Biochemist: The surface this nanobody covers is a patch of helix, strand and loop on a KTSC domain-containing protein from Pedobacter agri.

The target sequence is MKKVTLLNQSFNVHDRLEQFNVNIAQSSSVSFFGSNPNTGSMFVQFKNGGTYIYSGVTPEVRKEMHTAPSIGSFISKNLVKKFPSEKLEGKGIFS

The starting nanobody is QVQLQESGGGLVQPGGSLRLSCAASGTTFPIPLLGWYRQAPGKERELVASIDIDGDTEYAESVEGRFTISRDNVKNTLYLQMNSLKPEDTAMYYCRDELDKSWGQGTQVTVSS

A model of the two together, with the target as the first chain:
Amino acid sequence: MKKVTLLNQSFNVHDRLEQFNVNIAQSSSVSFFGSNPNTGSMFVQFKNGGTYIYSGVTPEVRKEMHTAPSIGSFISKNLVKKFPSEKLEGKGIFS
Amino acid sequence: QVQLQESGGGLVQPGGSLRLSCAASGTTFPIPLLGWYRQAPGKERELVASIDIDGDTEYAESVEGRFTISRDNVKNTLYLQMNSLKPEDTAMYYCRDELDKSWGQGTQVTVSS
């Protein structure tokens, strides 16, 4: 079982997210996000616990996410309706 | 399972106003991204407006300035205030949970004199 340490806390990582980097989001609606450097997939975990994997995300969109003034708004405008998604069973990142 | 129920549709004269509501049930958490869509006879379903949990909105060009999307995160309810209605706004209006890709049953809006 993969674990990551973020801000001096240990988190478990869902098997489907093993190859993804994990970032803590500074957002009222998003808890975590990340990308798989090998495939161009991104994941987003919302504070309600829903975790989604987006595929085919272009490098430009992936780079812009890290500098977006609002991660929640960025995801809403640039991922949710723009790229194919799959909802995970259960939480992606958990304590 | 989240369920969506629209209400507030009806018959209205051109230039009139209506307010649509969409109540979400089956969850205690605010839905992260919600949208209103509409489908007129013989046309494809199209996005009218969307709003995320932080209140950031998008509007179709055809309704911008006339329609206002809003939400109440405590009640988990989505609204659409429709002003200056035109005959071309006649359609079935649907609420959608944009993340789970689930739809409400729809509410009919008819703009006719």

What lies on that surface?

Structural biologist: Numbering each chain sequentially, the target offers helical Ser76, Val80 and Lys81, strand residues Phe46, Tyr52 and Lys87, and loops bearing Ser29 and Asn48. All the structures and outcomes we discuss are computed from models of the interface, not measured.

Biochemist: Take Asp100Ser, in the binder's CDR3. The aspartate hydrogen-bonds to target Tyr52 and forms a salt bridge with Lys87.

Structural biologist: It is predicted to bind worse than the start, and the complex cannot be modelled reliably. Serine has no charge to pair with the lysine, which is probably the cost.

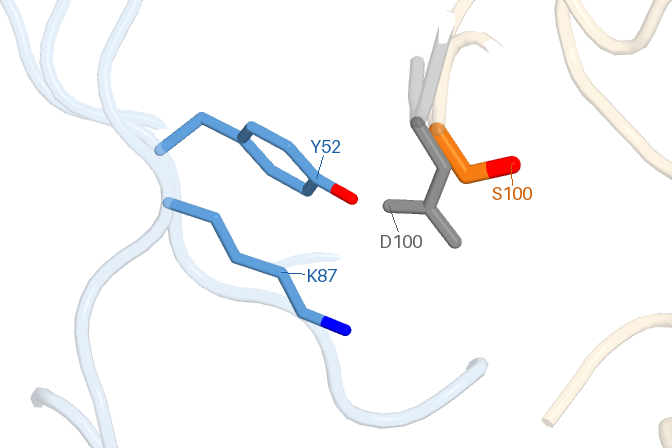
Asp100Ser beside target Tyr52 and Lys87, with the old side chain gray, the new one orange and target residues blue. Each close-up shows one of several predicted models, with close polar atoms joined by dashes; the text goes by what most predictions agree on, which may be fewer bonds.

Biochemist: What about Pro30His in CDR1? The proline only grazes target Asn48.

Structural biologist: Predicted binding is weaker, with no dependable placement of the nanobody. So slight a contact hardly explains that; perhaps proline's rigidity shapes the loop.

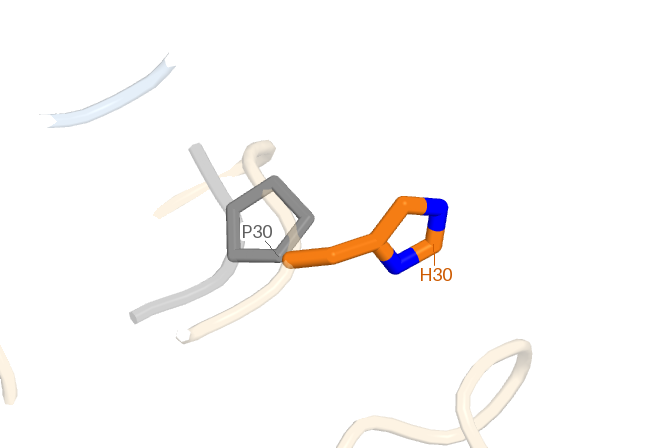
Pro30His, with no target residue near enough to be drawn.

Biochemist: And Leu33Ile, also in CDR1? The leucine rests against target Ser76 and Val80.

Structural biologist: Predicted binding is essentially unchanged, so the start remains the running best. Isoleucine meets the same two residues, and apparently one hydrocarbon of this size serves as well as another.

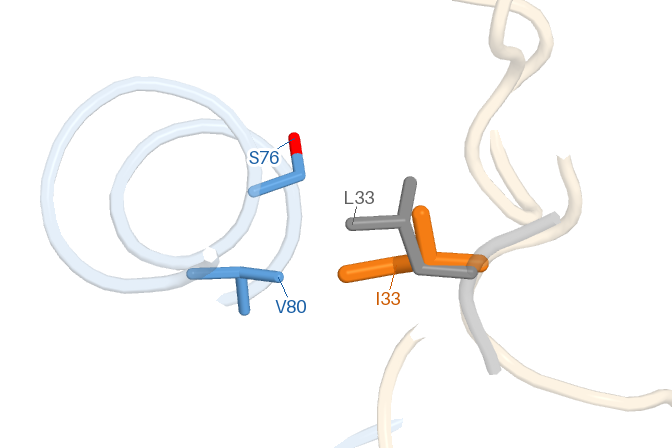
Leu33Ile with target Ser76 and Val80.

Biochemist: In CDR3, Leu99 nestles among target Phe46, Tyr52 and Val80. How does Leu99Phe fare?

Structural biologist: That variant is predicted to bind far worse, and its position on the target is uncertain. The site is hydrophobic, but a rigid aromatic ring may not fit where leucine does.

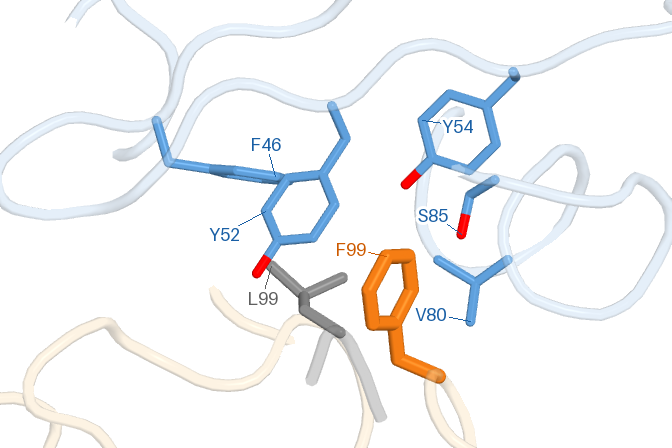
Leu99Phe amid target Phe46, Tyr52, Tyr54, Val80 and Ser85.

Biochemist: What does Leu33Gln do to the leucine's contact with target Ser76 and Val80?

Structural biologist: It weakens predicted binding and leaves no trustworthy arrangement to inspect. A polar amide is probably a poor neighbour for the valine's methyl groups.

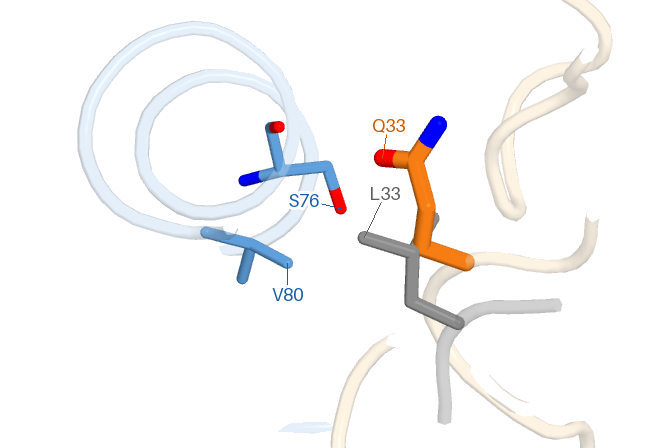
Leu33Gln next to target Ser76 and Val80.

Biochemist: In CDR2, Asp52 hydrogen-bonds to target Ser76. What happens with Asp52Leu?

Structural biologist: Predicted binding is stronger, and this becomes the running best. Leucine lies against target Gly72 and Ser76, while binder Glu58 gains contact with target Lys77. Covering this helix with a nonpolar group may be worth more than a hydrogen bond that requires stripping water from a charge.

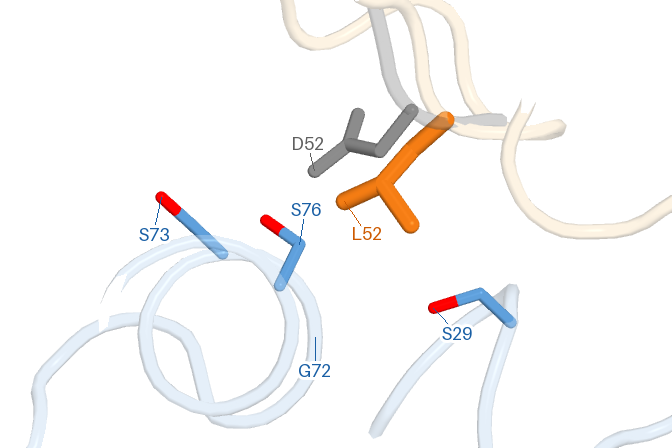
Asp52Leu with target Ser29, Gly72, Ser73 and Ser76.

Biochemist: On that background, consider Pro32Phe in CDR1. The proline touches target Phe46 and Asn48.

Structural biologist: It is predicted to bind better, so the running best now carries Asp52Leu + Pro32Phe. The ring keeps both contacts and adds target Ser29 and Lys47, plausibly filling space that proline leaves empty.

The binder's Pro30 backbone also gains a hydrogen bond to target Asn48, and its framework Tyr37 replaces Ser50 in bonding to target Lys81. Binder Ile53 trades target Ser29 for Phe46, and Leu52 leaves target Gly72.

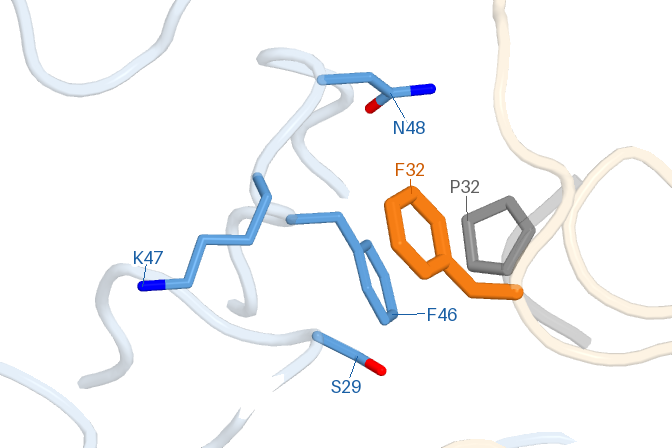
Pro32Phe among target Ser29, Phe46, Lys47 and Asn48.

Biochemist: How about Phe29Tyr in CDR1? In the running best, that phenylalanine just brushes target Asn48.

Structural biologist: The variant is predicted to bind worse. Tyrosine makes fuller contact with Asn48, but the binder's Pro30 backbone loses its hydrogen bond to that residue. Accommodating the hydroxyl may nudge the loop out of line.

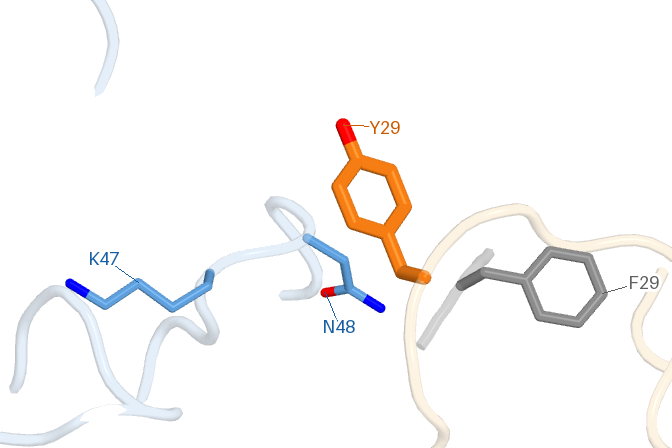
Phe29Tyr near target Lys47 and Asn48.

Biochemist: And Leu99Pro, where the leucine sits against target Phe46, Tyr52 and Val80?

Structural biologist: Predicted binding is much weaker. Proline touches the same three residues, but the nanobody shifts. Binder Phe29 and Phe32 find new contacts, while Pro30 and Phe32 lose target Asn48 and Leu33 loses Val80. Since phenylalanine also does poorly here, leucine's particular shape seems to set how the binder sits.

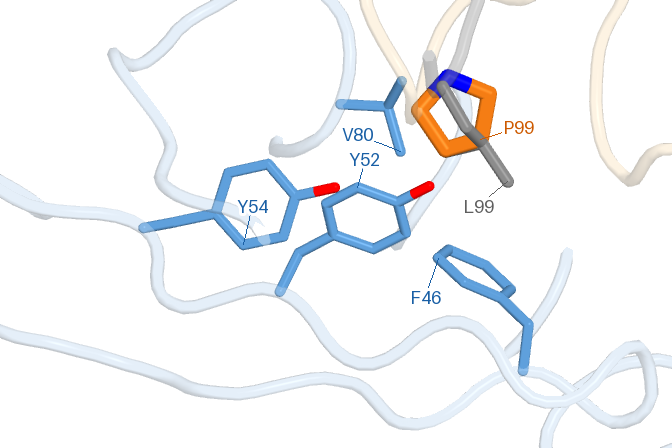
Leu99Pro with target Phe46, Tyr52, Tyr54 and Val80.

Biochemist: Binder Phe32 spans target Ser29, Phe46, Lys47 and Asn48. What does Phe32Trp give?

Structural biologist: A large drop in predicted binding. Tryptophan retains only Ser29 and Phe46. Binder Leu52 picks up target Lys77, but Glu58 loses its salt bridge to that lysine, the Pro30 hydrogen bond goes, and Leu33 leaves target Ser76. The double ring is probably too bulky for this space.

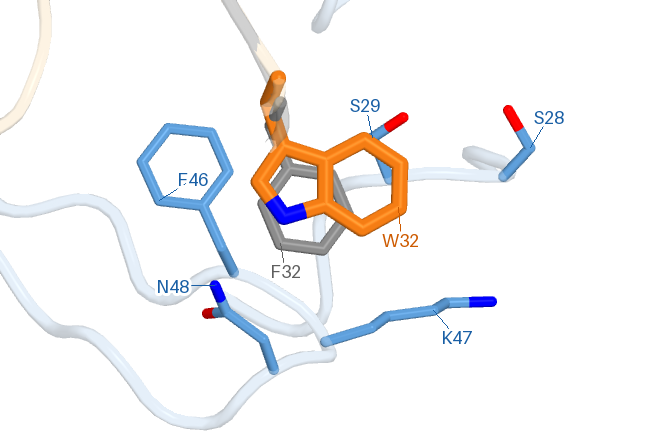
Phe32Trp alongside target Ser28, Ser29, Phe46, Lys47 and Asn48.

Biochemist: What of Asp100His, given the aspartate's links to target Tyr52 and Lys87?

Structural biologist: It is predicted to bind much worse. Histidine keeps the Tyr52 hydrogen bond but loses the salt bridge. Contacts elsewhere reshuffle, with binder Glu58 pairing with target Lys81 and Tyr37 letting go of it. The hydrogen bond alone seems insufficient without the negative charge.

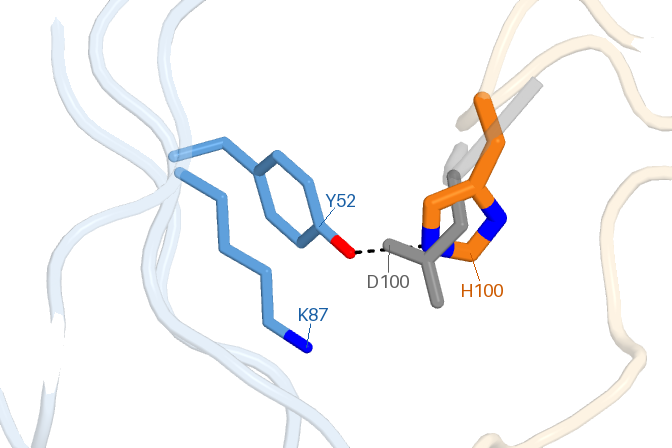
Asp100His facing target Tyr52 and Lys87.

Biochemist: In CDR2, Asp54 hydrogen-bonds to target Ser70 and lies against Gly72 and Ser73. How does Asp54Arg compare?

Structural biologist: Predicted binding is far weaker, and the model cannot settle on a complex. A small acid suits serine hydroxyls and the backbone amides at the start of a helix. Arginine is much longer and oppositely charged, and either could hurt.

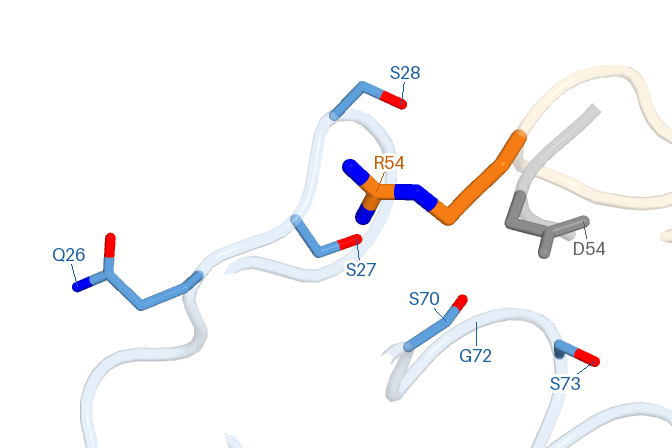
Asp54Arg, overlaid on the earlier design's pose, with target Gln26, Ser27, Ser28, Ser70, Gly72 and Ser73.

Biochemist: And Asp100Gln, again replacing the partner of target Tyr52 and Lys87?

Structural biologist: This variant is predicted to bind far worse, with no reliable docking. Serine, histidine and glutamine can all hydrogen-bond, but none is negative, which points to the Lys87 salt bridge as the important feature.

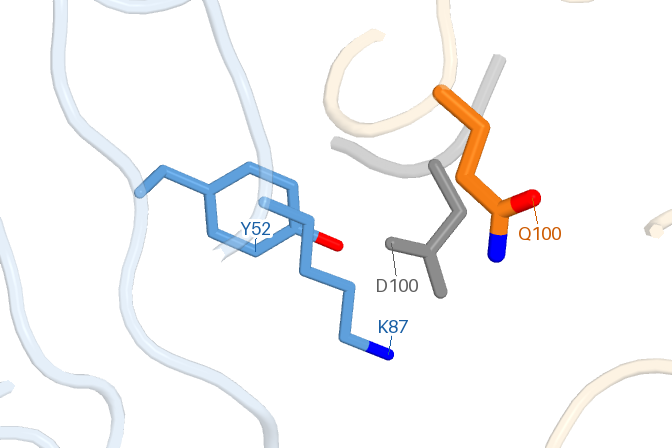
Asp100Gln by target Tyr52 and Lys87.

Biochemist: What about Asp54Glu, at the aspartate that meets target Ser70, Gly72 and Ser73?

Structural biologist: Predicted binding falls sharply. Glutamate still touches Gly72 but bonds to target Ser27 instead of Ser70. Binder Leu52 and Ile53 gain helix contacts, while Tyr37 and Glu58 lose their links to target Lys81 and Lys77. The charge is the same, so length probably matters, as it may for arginine.

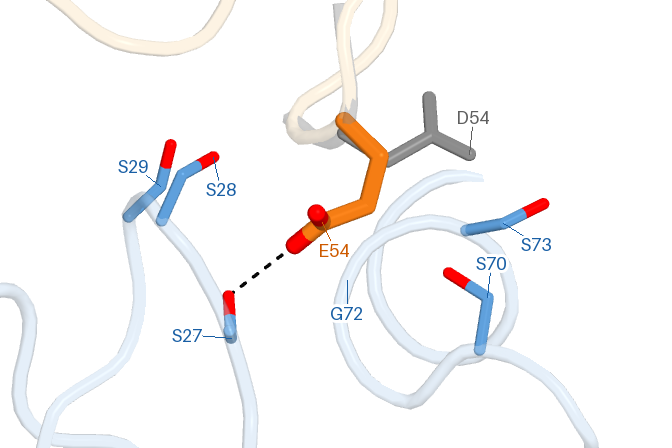
Asp54Glu with target Ser27, Ser28, Ser29, Ser70, Gly72 and Ser73.

Biochemist: How does Leu33Phe fare, where the leucine contacts target Ser76 and Val80?

Structural biologist: It is predicted to bind far better and joins the running best. Phenylalanine keeps both contacts and reaches target Lys81, while binder Leu52 gains target Ser73 and Asp54 gains Ser27. Taken with isoleucine and glutamine, this suggests a helix face that suits nonpolar side chains and has room for a broader one.

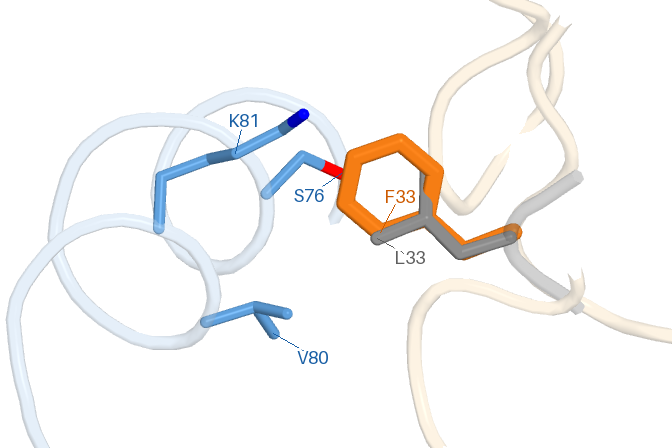
Leu33Phe against target Ser76, Val80 and Lys81.

Biochemist: What happens with Lys101Val in CDR3? The lysine makes only glancing contact with target Val80 and Ser85.

Structural biologist: Predicted binding is much weaker, and the nanobody's placement becomes doubtful. Those faint contacts don't account for it. A branched valine might distort the loop carrying binder Leu99 and Asp100.

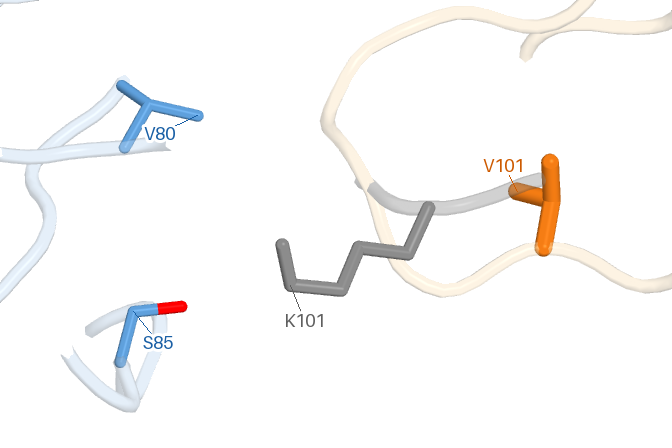
Lys101Val, superimposed on the earlier design's pose, near target Val80 and Ser85.

Biochemist: And Phe29Ser? In the running best, that ring now leans on target Asn48.

Structural biologist: It is predicted to bind much worse, and no credible complex emerges. Serine gives up the ring's surface and perhaps its support for CDR1. Given the tyrosine result too, an unadorned phenyl ring seems to suit this spot.

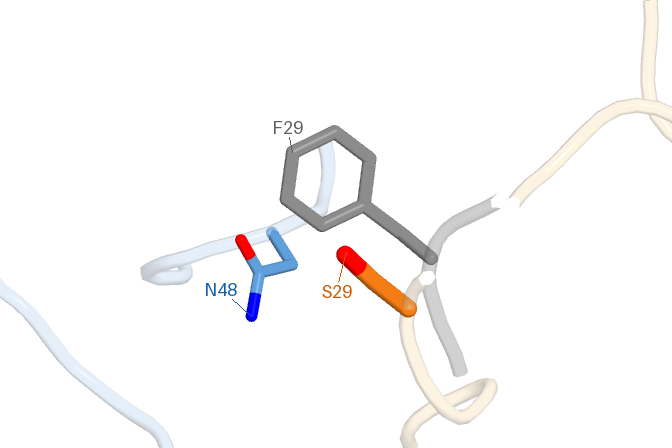
Phe29Ser with target Asn48.

Biochemist: Which design comes out best overall?

Structural biologist: The one carrying Pro32Phe + Leu33Phe + Asp52Leu. It is predicted to bind far better than the start, and its interface is modelled with confidence.

Its sequence is QVQLQESGGGLVQPGGSLRLSCAASGTTFPIFFLGWYRQAPGKERELVASILIDGDTEYAESVEGRFTISRDNVKNTLYLQMNSLKPEDTAMYYCRDELDKSWGQGTQVTVSS

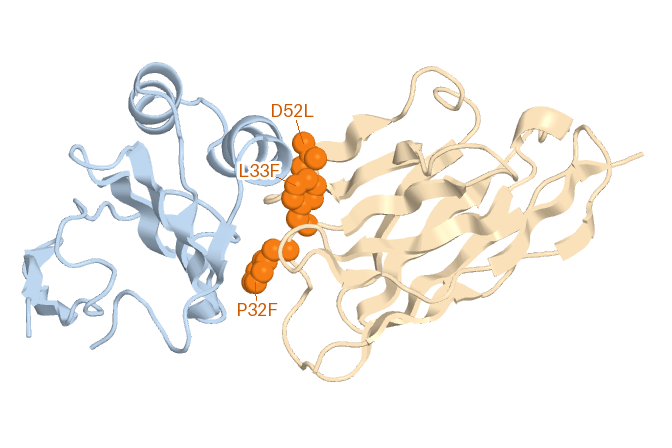
The whole final complex, with the target pale blue, the binder pale orange and side chains that differ from the start as orange spheres.

Biochemist: So what does this target want from a binder?

Structural biologist: The predictions favor well-fitted nonpolar side chains flanked by short acids. Binder Phe32 covers target Phe46 and the adjoining loops, with Phe29 beside target Asn48. Binder Phe33 and Leu52 cover the helical surface from target Ser73 to Lys81, and Leu99 fits among target Phe46, Tyr52 and Val80.

Binder Asp100 supplies the charge for target Lys87, and Asp54 ends up hydrogen-bonded to target Ser27, Ser28, Ser29 and the Gly72 backbone. Binder Tyr37, Ile53, Glu58 and Glu98 also make contacts, though no variant tests them.

On the binder, the predictions argue against removing the charge at 100, lengthening 54, putting a polar group at 33, or replacing Phe29 with tyrosine or serine. Extra bulk helps only where there seems to be room, so avoid tryptophan at 32 and phenylalanine at 99, as well as proline at 99. Pro30 and Lys101 appear worth keeping too, however little of the target they touch.